Mutations in a minibinder against a bacterial transposon-transfer assisting protein

The target is a bacterial transposon-transfer assisting protein: MDKFTVEEINLMCVYEGQDRTGMIADIKNVIPHIQDSDMVELAGQVLGKLETMSDAEFTEVALEATE

The starting binder is: SRRREFRRKLKFLIFLAYLIAQEKSPAKREKLKKLFMKNLPVLSKMDPRIARILKRAVESDAKKVEKIIEKYAKEDDDEKIMELVEELAKLVGV

Modelled complex:
């Protein structure tokens, strides 16, 4: 199961060093300050995936920024 | 499409430039700058001038960069995004 796109991983790298719950909280907190619709959509896609996965699955996600 | 990929990467780098401009912690700001620089080559391959503008913006006056980006923060169309880029170009002399 593909977990995240390249673009989604790069957004998650902004919040690297967080556990799953912390990353969810930080992304939720930034969304009201994002007014670009493409970026809000990206953040929402990441939230949806984070909220449907387990903490164990989250630890397997490699947060390496790519092109 | 290549045009859609370009737009998405451009908007992500503008978002990072905004976060960098706001960040007060030197350590977090440098982490964000490293992420920015990791993502810049994709944009540079597509439009080297815009990539140079954004790189210089990240290295320049944070308050001015923040205000310019905020001015266009609600803009969703390509023409307004390019106006933002051109205003950053004026700031950094490109």
């Amino acid at each position: 199961m593909d977990k995240f796109t390249v673009e989604e991983i790069n957004l998650m790298c902004v919040y690297e060093g967080q556990d799953r719950t912390g990353m969810i909280a930080d992304i939720k907190n930034v969304i009201p300050h994002i007014q670009d619709s493409d970026m809000v959509e990206l953040a929402g896609q990441v939230l949806g995936k984070l909220e449907t996965m387990s903490d164990a699955e989250f630890t397997e996600v490699a947060l390496e920024a790519t092109e | 499409s290549r045009r859609r990929e370009f737009r998405r990467k451009l908007k992500f780098l503008i978002f990072l430039a905004y976060l960098i401009a706001q960040e007060k912690s030197p350590a977090k700001r440098e982490k964000l700058k490293k992420l920015f620089m990791k993502n810049l080559p994709v944009l540079s391959k597509m439009d080297p001038r815009i990539a140079r503008i954004l790189k210089r913006a990240v290295e320049s006056d944070a308050k001015k960069v923040e205000k310019i980006i905020e001015k266009y923060a609600k803009e969703d169309d390509d023409e307004k995004i390019m106006e933002l880029v051109e205003e950053l170009a004026k700031l950094v002399g490109v």

All structures and effects on binding described here are computational predictions, not measurements.

The first step, F15W+L32P in the binder, is computed to be unfavorable. F15, in helix 1, rests against target L11, I34 and M39, while L32, in helix 2, grazes target V14. The variant cannot be placed reliably on the target. Tryptophan may crowd the hydrophobic patch, and proline may distort helix 2. The starting sequence remains the working design.

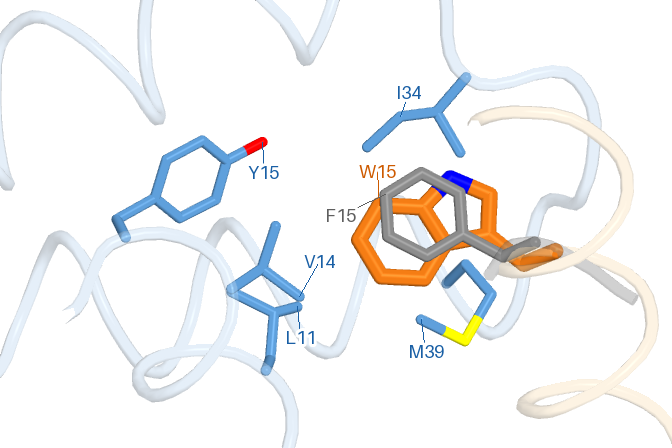
Binder mutation F15W, with the old side chain in gray, the new one in orange, and target L11, V14, Y15, I34 and M39 in blue. Here and below, any dashes link polar atoms that lie close in one sampled model; only those that persist from model to model count as bonds in the text.

F12I+D76Q is computed to be strongly unfavorable. Binder F12 lies against target N10, L11 and M39, and binder loop residue D76 hydrogen-bonds to target S37, despite the nearby negative charges of target D36 and D38. No dependable binding geometry remains, possibly because the aromatic ring, the hydrogen bond or both are needed.

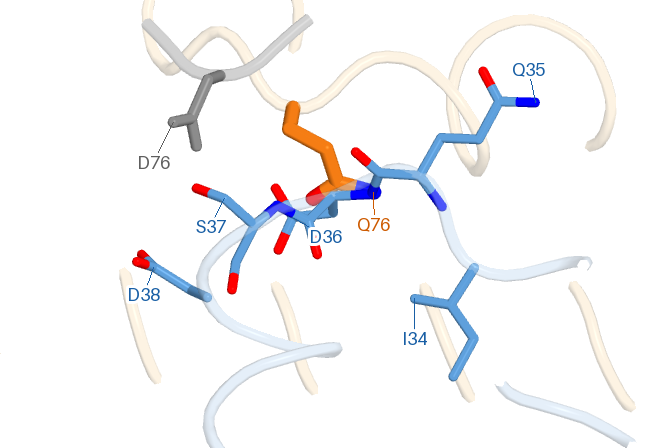
D76Q near target D36, S37 and D38, with the variant overlaid on the earlier design's pose.

The computed effect of L35S+K38L is unfavorable. In helix 2, L35 covers target C13 and V14, and K38 meets target A65. The variant's placement is uncertain, but a small, polar serine probably cannot cover that nonpolar surface as leucine does.

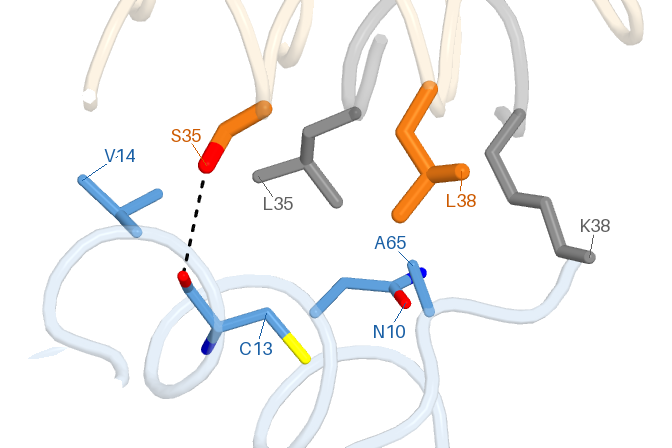
L35S+K38L with target N10, C13, V14 and A65.

R8N+F12V comes out as strongly unfavorable in the prediction. Neutral asparagine cannot reproduce the salt bridge from binder R8 to target E7, and valine offers target L11 and M39 much less surface than phenylalanine. Either loss could explain why no clear bound arrangement emerges.

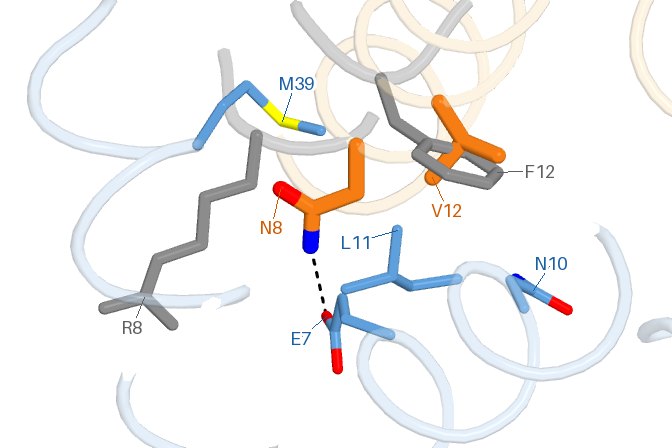
R8N+F12V with target E7, N10, L11 and M39.

For L16Y+K74R, the computed effect is strongly unfavorable. Binder L16 lightly touches target V14, and binder K74 leans on target Q35 from a loop. The new contacts cannot be assigned reliably. Since arginine keeps the charge, crowding by tyrosine is a plausible cause, although the two mutations are not separated.

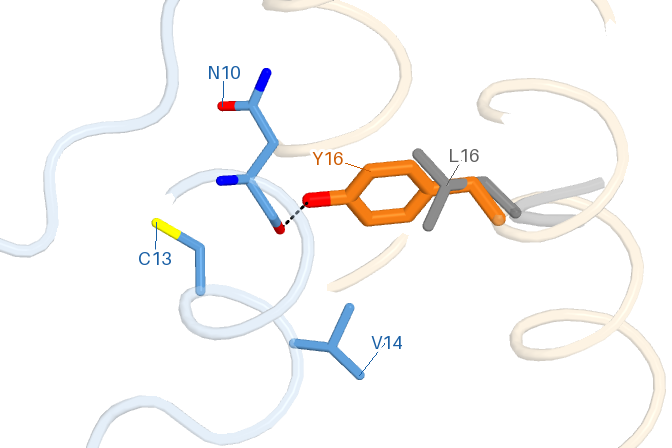
L16Y beside target N10, C13 and V14.

F12L+L32V is computed to be highly unfavorable. Both positions stay hydrophobic, yet the binder has no well-defined placement. Leucine may be a poor substitute for the flat ring against target N10, L11 and M39, while valine shortens a side chain that only just reaches target V14.

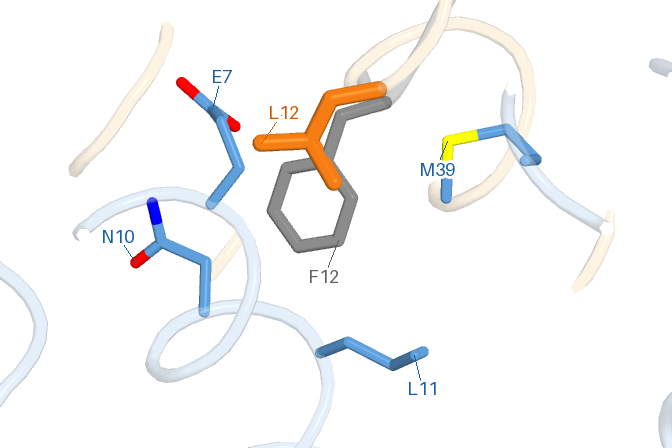
F12L with target E7, N10, L11 and M39.

The next step, F12E+D76M, is also predicted to be strongly unfavorable. Glutamate brings a charge to the position facing nonpolar target L11 and M39. Methionine removes a charge close to target D36 and D38, but also the carboxylate that bonds to target S37. The modelled complex is too uncertain to show new contacts.

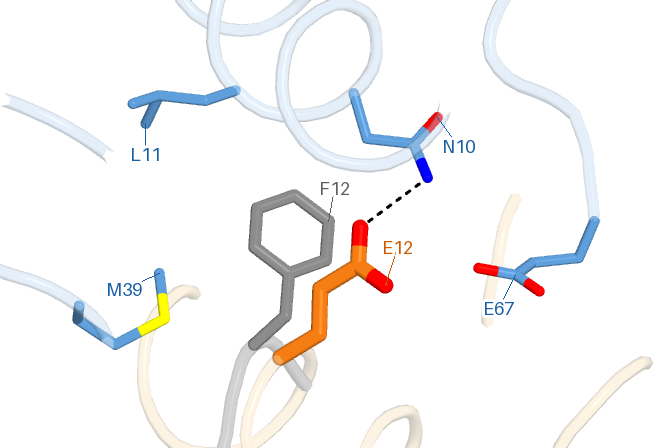
F12E with target N10, L11, M39 and E67.

F12Y+L19F has a large unfavorable computed effect. Tyrosine keeps the ring that meets target N10, L11 and M39 but adds a hydroxyl, and phenylalanine enlarges binder L19, which skims target V14. The variant lacks a reliable placement, perhaps because one or both sites have little spare room.

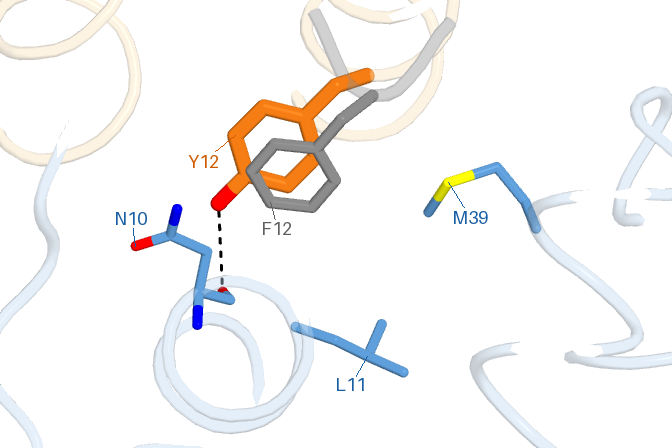
F12Y beside target N10, L11 and M39.

K11M+L19V is computed to be favorable and becomes the working design. Binder K11 forms salt bridges with target D36 and D38, whereas M11 simply lies against target D36. V19, like the leucine it replaces, only brushes target V14. Elsewhere, binder R4 gains salt bridges to target D38 and E41, and binder R8 settles against target D38. These arginines may make up for the lost lysine, but neither mutation can be credited alone.

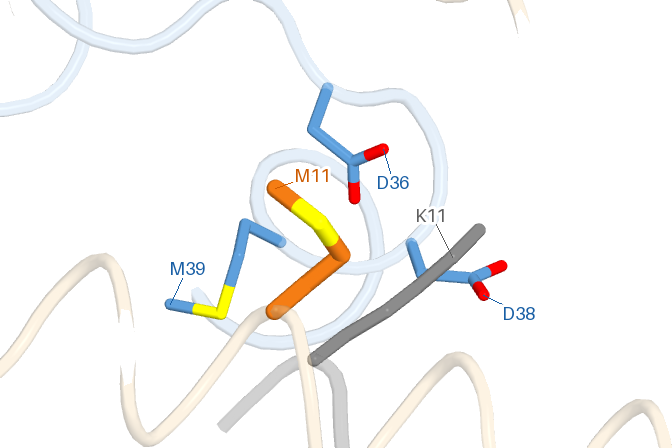
K11M with target D36, D38 and M39.

Against this new working design, M11V+F15R is computed to be strongly unfavorable. Binder F15 sits among target L11, V30 and M39, a hydrophobic setting likely to suit arginine poorly. Valine may also fall short of target D36, which M11 reaches. No trustworthy complex is predicted.

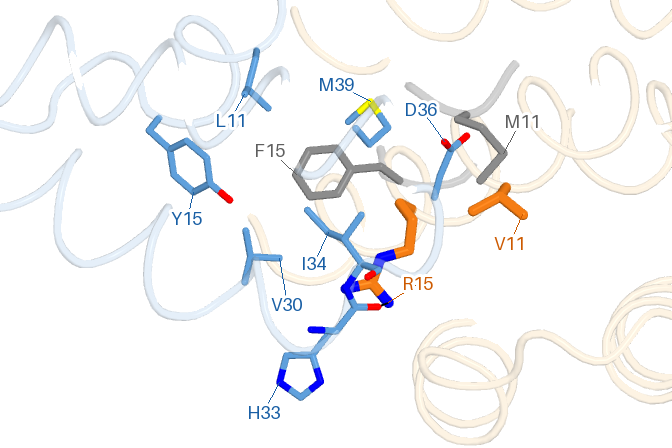
M11V+F15R with target L11, V30, I34, D36 and M39.

The prediction for L32W+D76T is strongly unfavorable. W32 retains the leucine's contact with target V14 and adds a hydrogen bond to its backbone. T76, however, only grazes target D36, losing the hydrogen bonds that binder D76 makes to the side chain and backbone of target S37. Those bonds may matter more than relief from charge repulsion, although the bulk of tryptophan could also contribute.

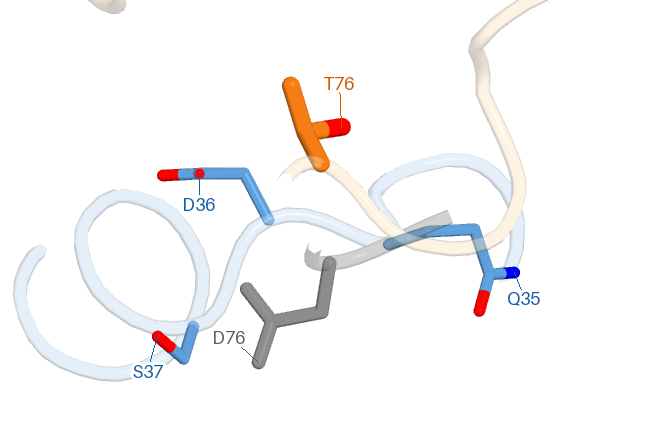
D76T near target Q35, D36 and S37.

M11R+F12T is computed to be very unfavorable. Arginine could in principle pair with target D36, where M11 rests, but small, polar threonine replaces a ring that now spans target N10, L11, V14 and M39. The binding geometry becomes uncertain, as in every earlier variant lacking F12.

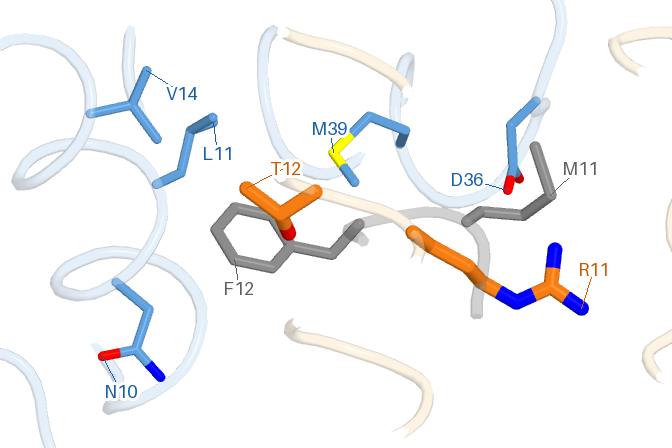
M11R+F12T with target N10, L11, V14, D36 and M39.

K31R+N39H has a favorable computed effect, and both mutations are carried forward. Binder K31 has only a salt bridge to target E16. R31 keeps it, lies along that residue and hydrogen-bonds to the backbone of target C13, V14 and E16, as the several donors of a guanidinium group allow. H39 rests against target N10 in place of the asparagine's hydrogen bond.

Other contacts shift as well. Binder L16 closes onto target V14, binder Y18 hydrogen-bonds to target H33, and the backbone of binder I69 bonds to target Q35. Contacts from binder R4, R8 and F12 to target E41, D38 and L11, respectively, disappear. The gain cannot be assigned to one mutation.

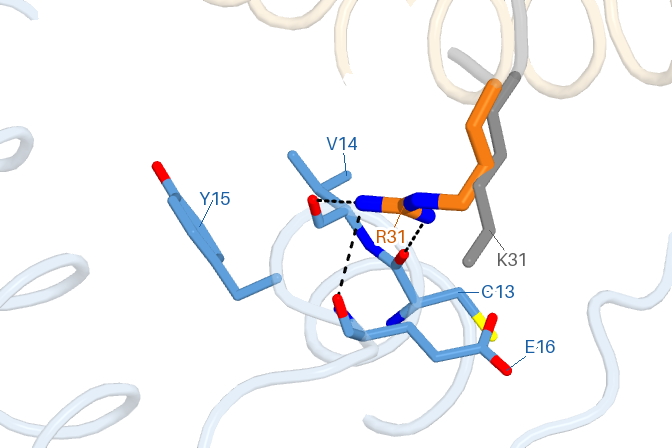
K31R with target C13, V14, Y15 and E16.

R4K+L35I is computed to be unfavorable. Neither R4 nor K4 holds a consistent target contact in this background. Binder L35 covers target C13 and V14, but I35 reaches only C13, suggesting that a side chain branched near the backbone fits less well. A new hydrogen bond from binder K38 to the backbone of target A65 does not appear to compensate.

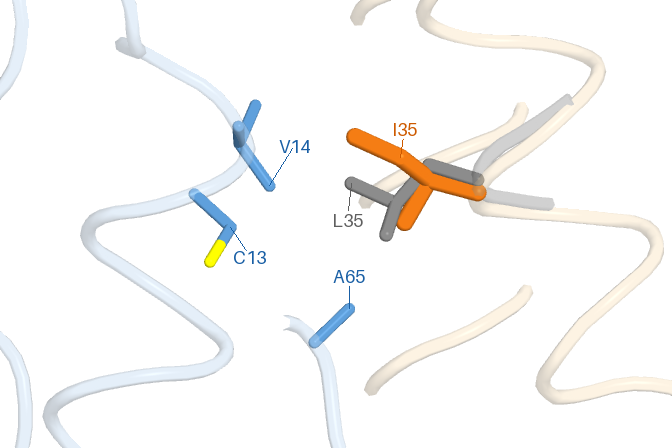
L35I beside target C13, V14 and A65.

With R7L+A73M, the computed result is strongly unfavorable. Leucine removes the salt bridge from binder R7 to target D36. In the binder loop, A73 touches target H33, whereas M73 meets target I34 and forms a backbone hydrogen bond with target Q35. Binder I69 and E70 lose their links to target Q35 and H33. The missing charge pair, a loop disturbed by the larger residue, or both may be responsible.

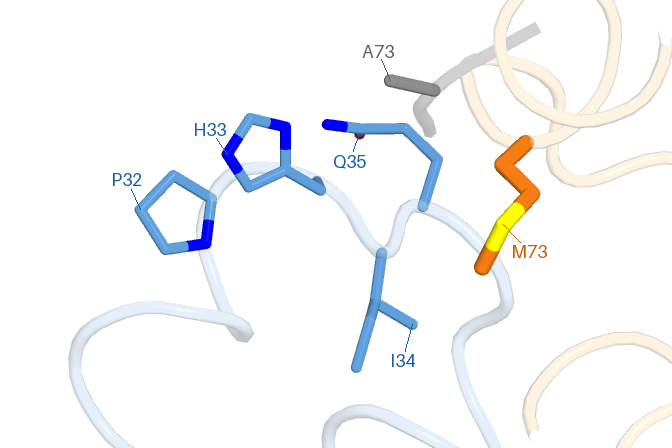
A73M with target P32, H33, I34 and Q35.

R31N+K38R is predicted to be unfavorable. The short N31 keeps none of the arginine's contacts with target C13, V14 and E16. R38 only skims target A65 and E67, whereas lysine sits against A65. Both positions lose contact, so the cost could arise at either.

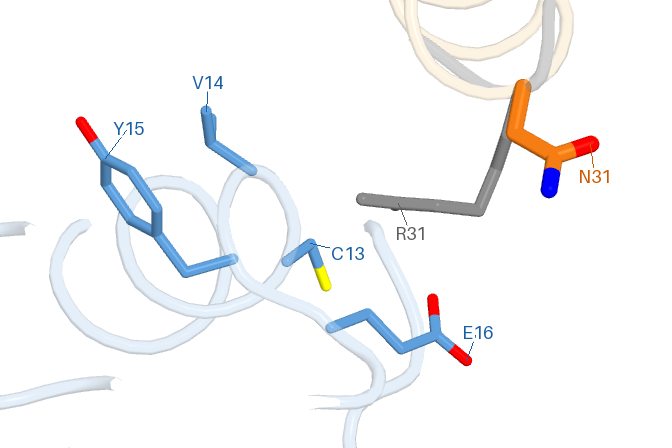
R31N with target C13, V14, Y15 and E16.

I14N+R31V is computed to be roughly neutral, and the working design stands. N14 gives up a marginal contact with target Q35, V31 loses the entire arginine network, and binder I69 and E70 again release target Q35 and H33. Meanwhile, binder R7 gains a salt bridge to target D38, and binder F12 reaches target M39. These gains may offset the losses, but the contacts do not clearly explain the result. R31 appears less essential than its hydrogen bonds suggest.

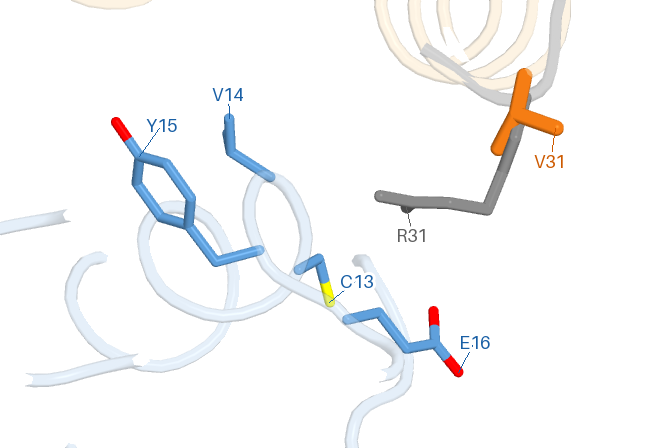
R31V with target C13, V14, Y15 and E16.

The computed effect of M11Y+L35M is strongly unfavorable. Y11 touches target Q35 and D36 just as methionine does, and M35 keeps target C13 and V14 while adding N10. Binder F12 gains target M39, and binder K38 loses target A65. Such modest contact changes do not account for so large a penalty.

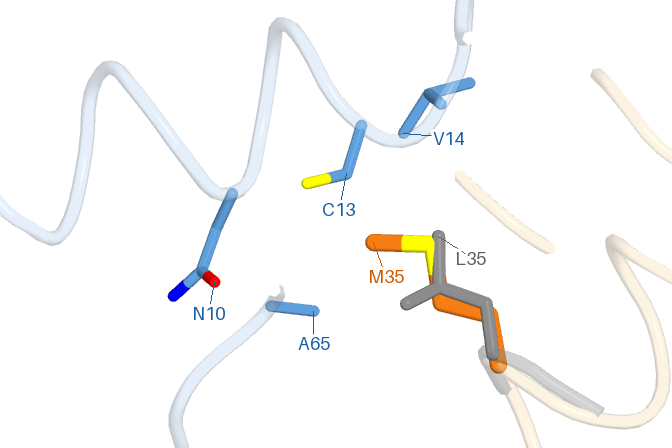
L35M beside target N10, C13, V14 and A65.

Y72R+I81L is computed to make little difference and is not retained. In helix 4, R72 lies against target Q35, which tyrosine only grazes, while in helix 5, L81 loses the isoleucine's contact with that same residue. A backbone hydrogen bond between binder K74 and target I34 also disappears. The gain and losses may roughly cancel.

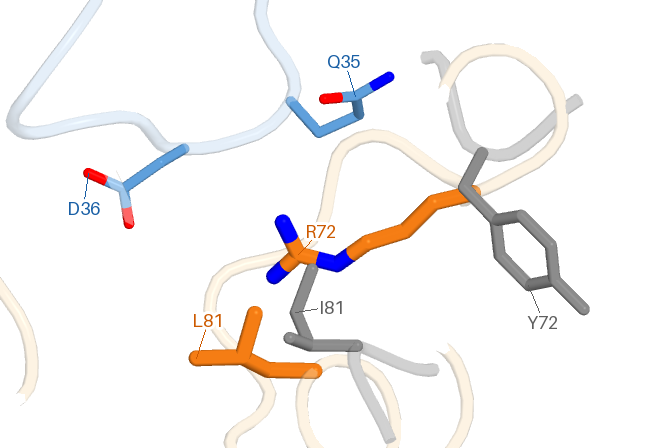
Y72R+I81L near target Q35 and D36.

The best design overall carries K11M+L19V+K31R+N39H. Its interface is modelled with confidence, and its predicted binding is far more favorable than that of the starting binder.

Its sequence is: SRRREFRRKLMFLIFLAYVIAQEKSPAKRERLKKLFMKHLPVLSKMDPRIARILKRAVESDAKKVEKIIEKYAKEDDDEKIMELVEELAKLVGV

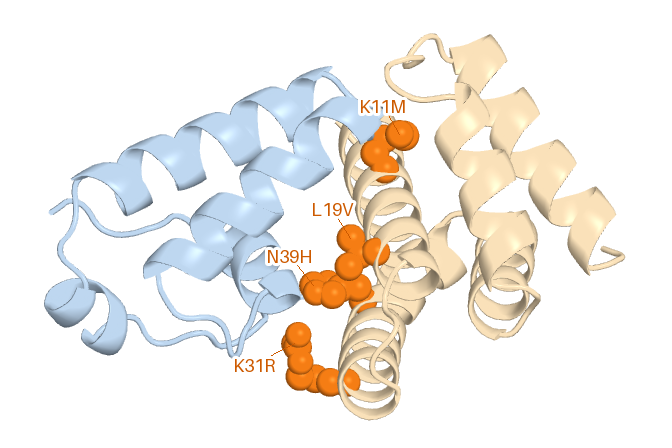
The whole final complex, with the target in pale blue, the binder in pale orange and the side chains that differ from the start as orange spheres.

For this target, the predictions favor a closely fitted hydrophobic center. Phenylalanine at binder position 12 meets target N10 and V14, and another at 15 fills the patch formed by target L11, V14, Y15, V30, I34 and M39. Binder L16, V19, L32 and L35 surround target V14 with medium or small aliphatic side chains. Methionine at 11, against target Q35 and D36, is favored together with valine at 19.

Around this center, the predictions favor polar partners: binder R7 and R8 for target D36 and E7, and binder D76 for target S37, even beside a like charge. Binder R31 near target E16 and binder H39 against target N10 are favored as a pair, although valine at 31 is tolerated alongside I14N.

Because every step pairs two mutations, preferences at single positions remain inferences. The most consistent is to keep F12, since all variants that replace it are computed to be strongly unfavorable. The predictions also argue against replacing binder L32, L35 or D76, placing charge or extra bulk at 15, enlarging 16, 19 or 73, and removing the positive charge at 7 or 8.